The target was the JAB domain-containing protein of Sphingomonas daechungensis.

Target sequence: MRYQRAEQPLKLDGPEAAQALFAGCFAESDPARECLWIAHVDSELNCIHLTRHDGIEGEADLPIRAIIADALLQQSSGLLLAHNHPSGDPTPSRMDCLSTRRLAAAASALDCQVLDHLIFAGERSISFRSLGYL

Starting nanobody, numbered sequentially along the chain: EVQLVESGGGLVQPGGSLRLSCAASDYIFSWAVMGWYRQAPGKGREFVAAINYGGGTEYADSVKGRFTISRDNSKNTVYLQMNSLRAEDTAVYYCAALLNVDDEEYYWGQGTQVTVSS

Structure prediction before any mutation:
């Protein structure tokens, strides 16, 4: 997590910025355990909130209620998601895709858009948006 | 509140050129697939061109080689350069944004009229 010095917020203005943020997050976590990171952005793409959800082992059912509650509280305009596959295979599961779609629909009702979902597996990652799932 | 605002429409002679602009009020649309659609009187809205956040483009067959879509994310703006205009290009042109492909919900601008007439 970055400290804000002299009002210099982190901007998540594209896939490279999102990749760099989440690569940093996973570099400091246990690669054998699944976790989910969520970055919230405002309408200028400043990162305004970053959360971690542990213990999602082998099942990619997103904690949608918690995510939506955070988005409402933070008045988020966008969400970026990332989780890891300890298996080393970054391929999205069917549940990864379904859960992301459900979250996107719920968030959209609150004028909050899911901007991307990244999956990290070892040194590889993939983007839902690049693959056309978003 | 998100808004897409088109400008640059007008009256032009056949063979002429126009450049349409679409300004977005929210920078989250730098992540979107942005596009142009058009609707002639008494017809349905039809696809014209799209550009994804990585710069990949797609065009309707009827406009390939004559129209060019581009985007400038620093200005949060999408452009449609229209060359070699024909009478059949007459329509209201709408800017559209799609952030979630499976959502099937587009964000639309108000439209700008393009009239090609001698």

Every structure and every effect on binding described here was computed rather than measured.

## Mutant 1: Asp26Lys

When Asp26Lys was introduced into the starting nanobody, predicted binding declined. The substitution reversed a charge in CDR1, but neither version could be placed reliably on the target, so no contacts explained the decline. The starting design remained the incumbent, the best design so far.

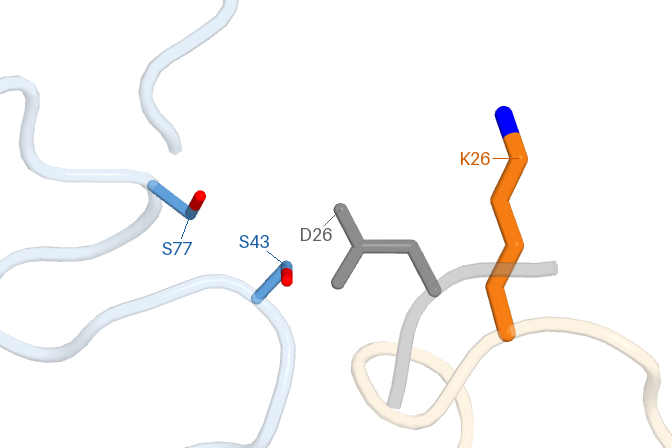
Asp26Lys near target Ser43 and Ser77, with the old side chain in gray, the new one in orange and target residues in blue. In every panel, a dashed line is a polar contact in that particular model; the text counts only contacts that most of the models share.

## Mutant 2: Ile28Arg+Asp102Gln

As a result of Ile28Arg+Asp102Gln, predicted affinity fell. The pair added a positive charge to CDR1 and removed a negative one from CDR3. The binding mode was still unresolved, and neither substitution could be blamed alone. Both were dropped.

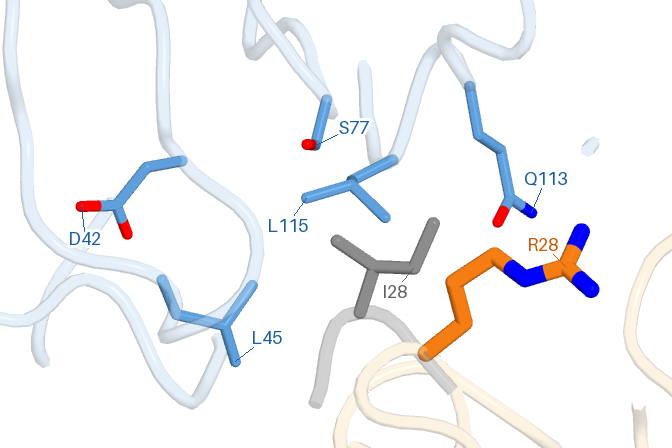
Ile28Arg with target Asp42, Leu45, Ser77, Gln113 and Leu115.

## Mutant 3: Trp31Phe

The binder bearing Trp31Phe was predicted to engage the target less tightly than the incumbent did. Phenylalanine kept this CDR1 position aromatic but gave up ring area and the indole's hydrogen-bond donor. Without a dependable complex for either design, it was unclear which mattered. Trp31 stayed.

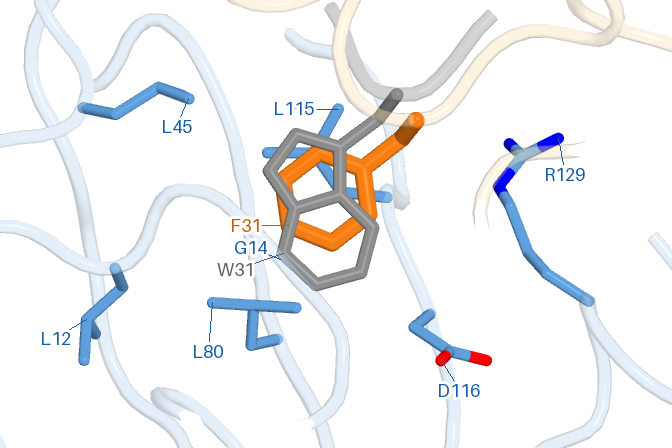
Trp31Phe among target Leu12, Gly14, Leu45, Leu80 and Leu115.

## Mutant 4: Gly54Asp

With Gly54Asp in place, the modelled binder appeared to outbind the incumbent. A credible binding mode emerged, although Asp54, in CDR2, made no consistent contact with the target. The effect may have been indirect, perhaps through a less flexible loop or the added charge. This mutant became the incumbent.

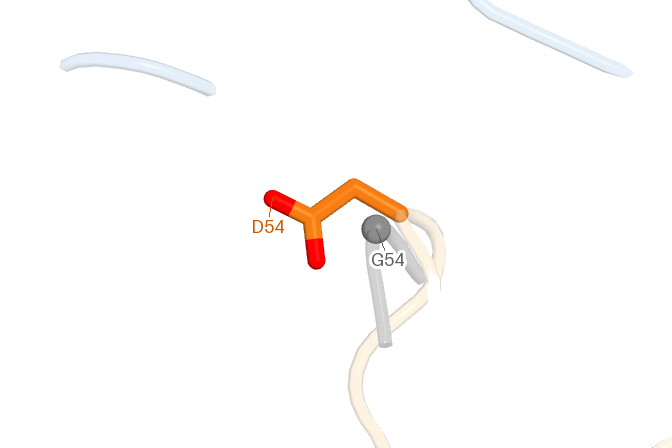
Gly54Asp, with no target residue near enough to be drawn.

## Mutant 5: Asn100Phe

As a variant of the new incumbent, Asn100Phe was predicted to be a far weaker binder. Asn100, in CDR3, had only grazed target Ala104 and Leu134, yet with phenylalanine the complex became ill-defined. Such light contacts hardly explained so large a loss, though the ring may have lacked room. Asn100 was retained.

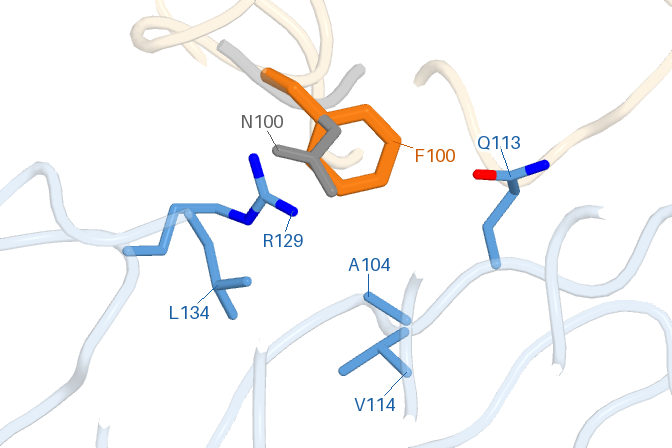
Asn100Phe with target Ala104, Gln113, Val114, Arg129 and Leu134.

## Mutant 6: Asp26Gln

When Asp26Gln was introduced into the incumbent, computed binding weakened. Asp26 had rested against target Ser43, whereas the mutant could not be positioned with confidence. Like lysine earlier, glutamine removed the negative charge, which suggested a role for the carboxylate. The substitution was discarded.

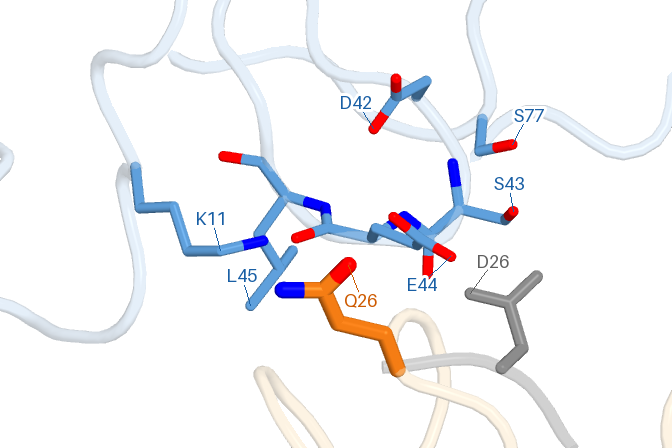
Asp26Gln laid onto the earlier design's pose, near target Lys11, Asp42, Ser43 and Glu44.

## Mutant 7: Trp31Tyr

Trp31Tyr resulted in a loss of predicted affinity. Trp31 had hydrogen-bonded to the backbone of target Leu12 and nestled among target Asp13, Gly14, Pro15, Ala18, Leu45, Leu80, Leu115 and Asp116. The tyrosine mutant had no settled binding mode and was set aside. As with phenylalanine, a single ring probably filled this largely hydrophobic pocket less well.

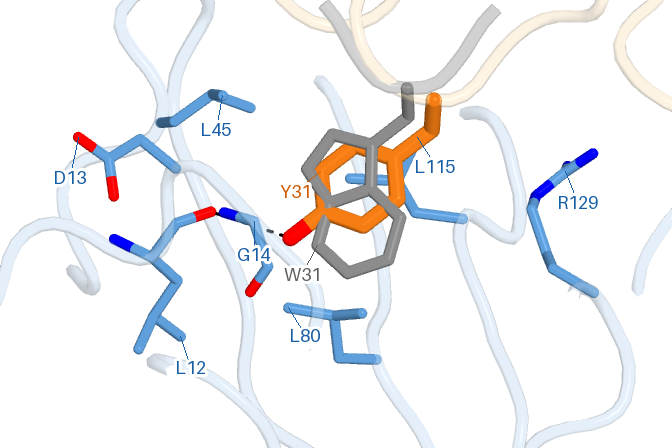
Trp31Tyr among target Leu12, Asp13, Leu45, Leu80 and Leu115.

## Mutant 8: Ile28Tyr

The binder bearing Ile28Tyr was expected to hold the target far less tightly than the incumbent did. Ile28 had lain against target Leu45, Ser77 and Gln113, and with tyrosine the placement became unreliable. A site suited to a compact aliphatic group may not have accommodated a long, rigid phenol. Ile28 was kept.

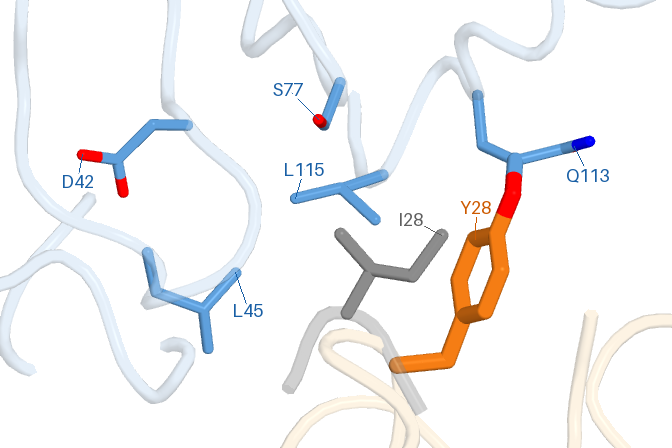
Ile28Tyr beside target Leu45, Ser77, Gln113 and Leu115.

## Mutant 9: Trp31Gln

With Trp31Gln in place, the modelled binder fell far short of the incumbent. Glutamine could in principle still donate a hydrogen bond to target Leu12, but it offered no broad nonpolar face to the target's nearby leucines, and no convincing complex emerged. A donor alone was apparently not enough, and tryptophan remained.

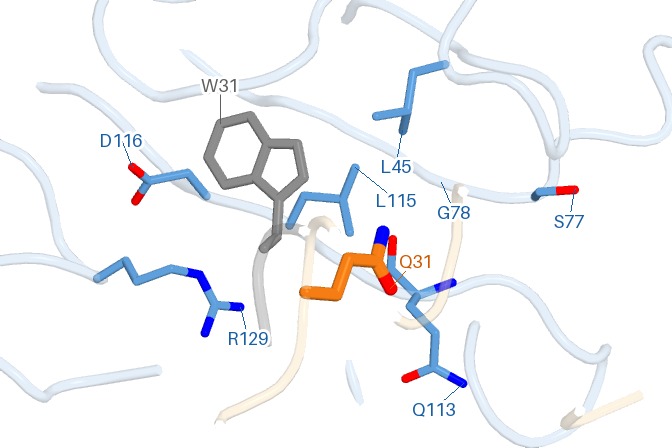
Trp31Gln superimposed on the earlier design's pose, with target Leu45, Gln113, Leu115 and Asp116.

## Mutant 10: Asp26Val

The Asp26Val variant was a weaker predicted binder than the incumbent. Its orientation was uncertain, so the fate of the contact with target Ser43 was unknown. Basic, neutral polar and hydrophobic replacements had now all lost ground, pointing to a preference for aspartate that this contact alone did not explain. Asp26 stayed.

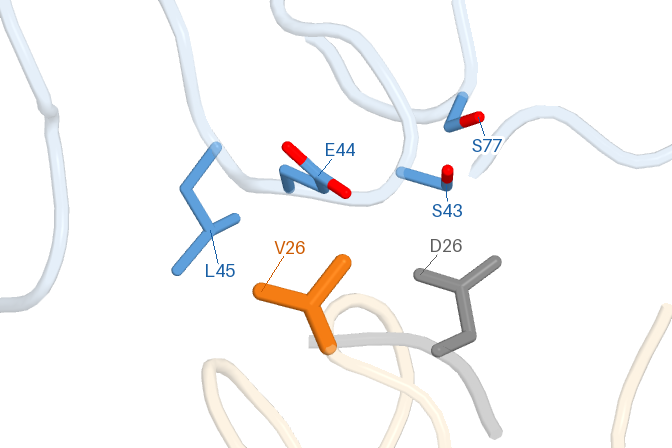
Asp26Val laid onto the earlier design's pose, beside target Ser43, Glu44, Leu45 and Ser77.

## Mutant 11: Tyr53Asn+Leu99Gly

When Tyr53Asn+Leu99Gly was introduced, predicted binding declined. Tyr53, in CDR2, had leaned on target Pro15 and Arg129. Leu99, in CDR3, had met target Gln113 and Leu115 while its backbone hydrogen-bonded to target Arg129. With both side chains cut back, the complex was poorly determined. Lost packing or a looser CDR3 could have been responsible, but the two substitutions were not separated, and neither was kept.

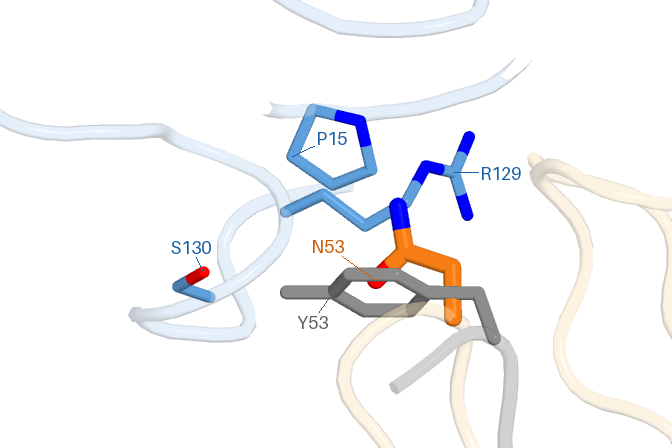
Tyr53Asn with target Pro15, Arg129 and Ser130.

## Mutant 12: Tyr27Phe

As a result of Tyr27Phe, much predicted affinity was lost. Tyr27, in CDR1, had formed a backbone-to-backbone hydrogen bond with target Ser43 and lain along target Glu44 and Leu45. Removing just the hydroxyl left no trustworthy binding mode. The contacts did not explain this, since the hydrogen bond had not involved that group. Tyr27 was retained.

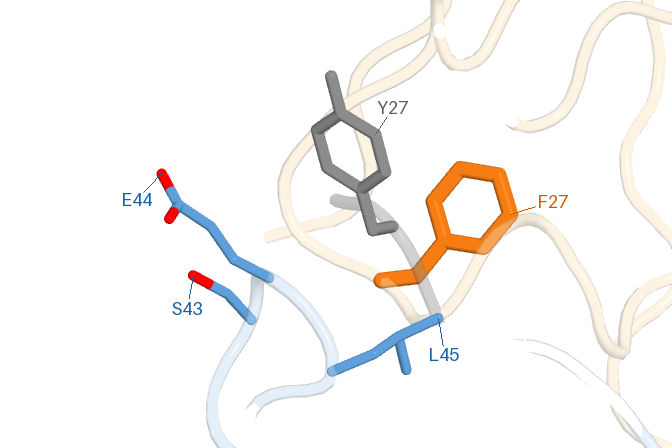
Tyr27Phe overlaid on the earlier design's pose, with target Ser43, Glu44 and Leu45.

## Mutant 13: Leu99Pro

The binder bearing Leu99Pro was predicted to engage the target about as tightly as the incumbent did. Pro99 lost touch with target Leu115 but kept the packing against target Gln113 and the backbone hydrogen bond to target Arg129, presumably through its carbonyl, as proline has no amide hydrogen. The backbone of binder Trp31 also gained a bond to that arginine, perhaps compensating. The incumbent was unchanged.

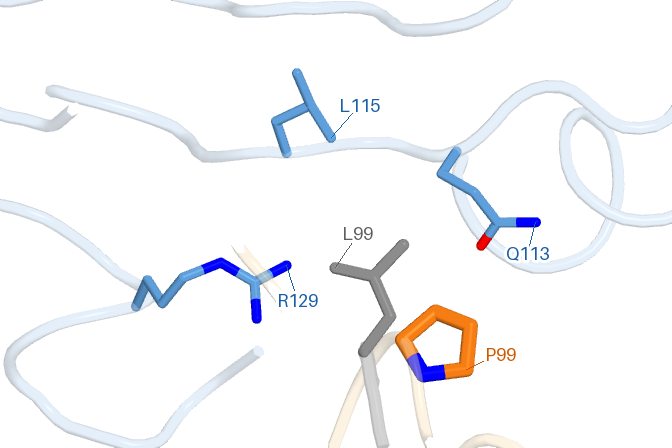
Leu99Pro with target Gln113, Leu115 and Arg129.

## Mutant 14: Tyr27Val

With Tyr27Val in place, the modelled binder underperformed the incumbent by a wide margin. Tyrosine's contacts along target Ser43, Glu44 and Leu45 gave way to an unresolved interface. Together with the phenylalanine result, this suggested that neither hydrophobicity nor an aromatic ring sufficed here. Tyrosine was kept again.

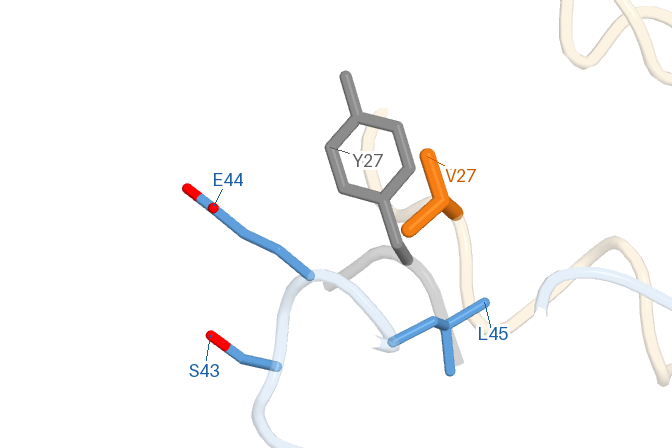
Tyr27Val alongside target Ser43, Glu44 and Leu45.

## Mutant 15: Tyr107Phe

As a variant of the incumbent, Tyr107Phe was a stronger predicted binder. This CDR3 residue only brushed target Gln113, before and after, and the differences lay elsewhere. Binder Ile28 gained packing against target Leu115 as binder Leu99 lost it, and binder Asp102 settled against target Arg101. Removing the hydroxyl may have let the loops reseat. Phe107 was carried forward with Asp54.

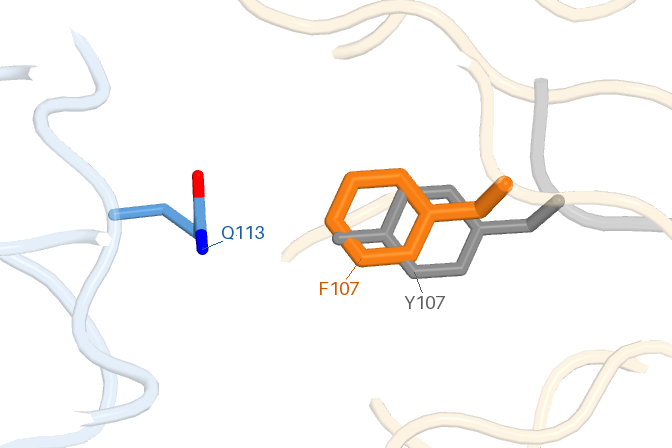
Tyr107Phe next to target Gln113.

## Mutant 16: Trp31Tyr with Phe107 present

When Trp31Tyr was introduced into this newer incumbent, predicted binding declined steeply. This time the complex could be interpreted. Tyr31 kept the hydrogen bond to the backbone of target Leu12 and still touched target Gly14, Leu45, Leu80 and Leu115, but it lost target Asp13, Pro15, Ala18 and Asp116. New packing against target Arg129 and a hydrogen bond from binder Tyr53 to the backbone of target Ser130 did not make up for this. The likely lesson was that the pocket favored the indole's full breadth, and Trp31 stayed.

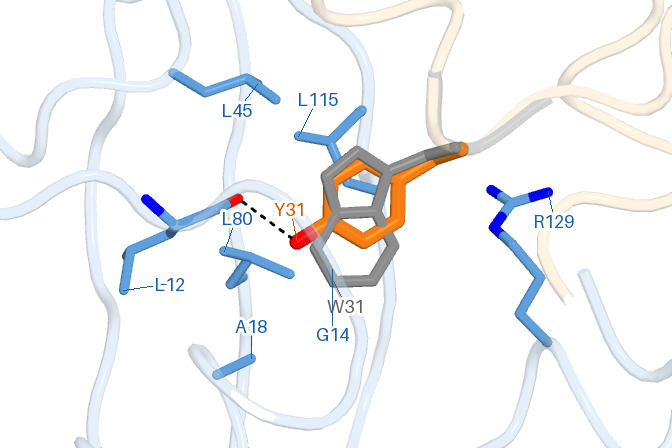
Trp31Tyr among target Leu12, Ala18, Leu45, Leu80, Leu115 and Arg129.

## Mutant 17: Asp102Glu

As a result of Asp102Glu, predicted affinity was neither appreciably gained nor lost. Both acids lay against target Arg101 and formed a salt bridge with it, the flexible arginine presumably accommodating the extra methylene. The incumbent kept Asp102.

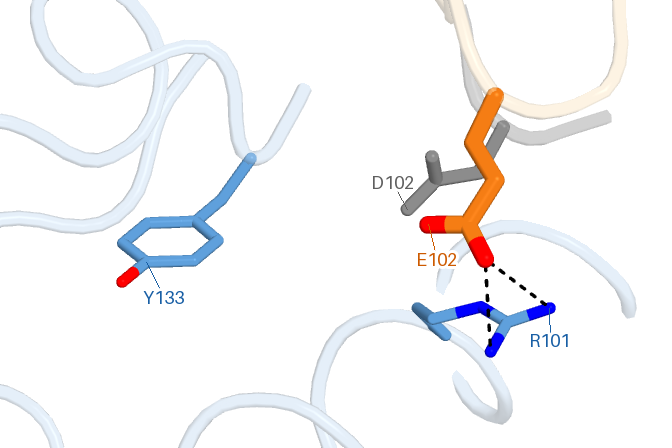
Asp102Glu with target Arg101 and Tyr133.

## Mutant 18: Asp103Leu+Glu105Lys

The binder bearing Asp103Leu+Glu105Lys was predicted to engage the target more tightly than the incumbent did. Both CDR3 positions faced a target helix. Asp103 had scarcely reached target Ala105, whereas Leu103 covered target Ala104 and Ala105, whose methyl groups suit a nonpolar partner. Lys105 preserved the hydrogen bond that Glu105 had made to target Ser108 and added one to that serine's backbone. The backbone of binder Trp31 also gained a bond to target Arg129. Either substitution, or both, could have supplied the improvement, and both were kept.

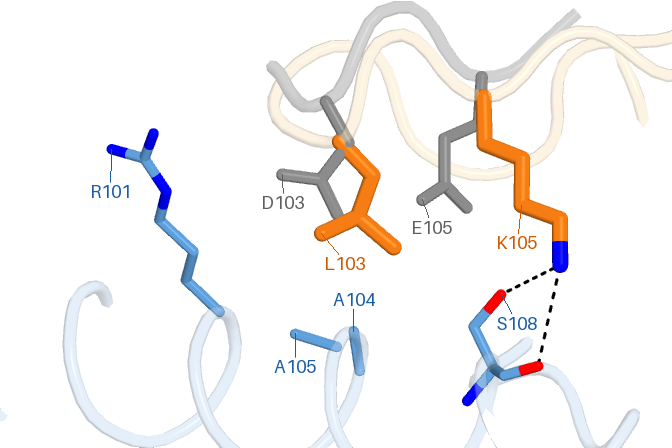
Asp103Leu+Glu105Lys with target Arg101, Ala104, Ala105 and Ser108.

## The best design and what the target favored

The best design overall carried Gly54Asp+Asp103Leu+Glu105Lys+Tyr107Phe: EVQLVESGGGLVQPGGSLRLSCAASDYIFSWAVMGWYRQAPGKGREFVAAINYDGGTEYADSVKGRFTISRDNSKNTVYLQMNSLRAEDTAVYYCAALLNVDLEKYFWGQGTQVTVSS

It was predicted to bind far better than the starting nanobody, although its interface was modelled with only moderate confidence.

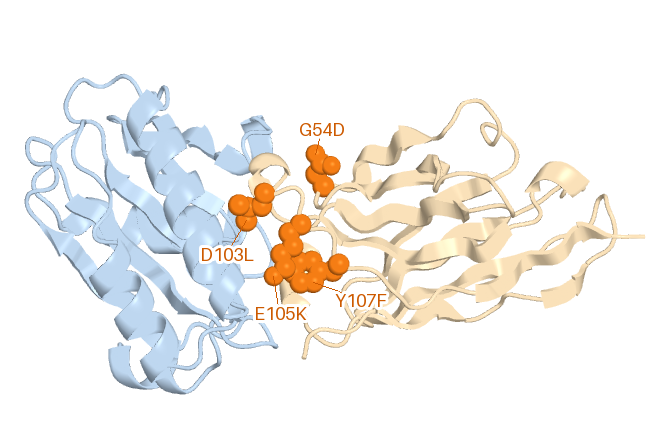
The whole final complex, with the target in pale blue, the binder in pale orange and the side chains that differ from the start as orange spheres.

The predictions favored a binder anchored by CDR1. Trp31 filled the pocket lined by target Leu45, Leu80 and Leu115 and hydrogen-bonded to the backbone of target Leu12. Beside it, the preferred binder residues were aspartate at 26, tyrosine with its hydroxyl at 27 and a compact isoleucine at 28.

Binder Tyr53 laid its ring against target Pro15 and Arg129 and hydrogen-bonded to target Ser130, though it was never varied alone. Binder position 99 accepted leucine or proline, both preserving the backbone bond to target Arg129, and the nonpolar Val101 met target Leu134. Along the target helix, either acid served at binder position 102, and a hydrophobic Leu103 with a hydrogen-bonding Lys105 was favored as a pair. Binder Asp54 and Phe107 seemed to help indirectly.

On the binder, the predictions argued against shrinking Trp31, replacing Asp26 or Tyr27, placing bulky aromatics at 28 or 100, and trimming Tyr53 and Leu99 together.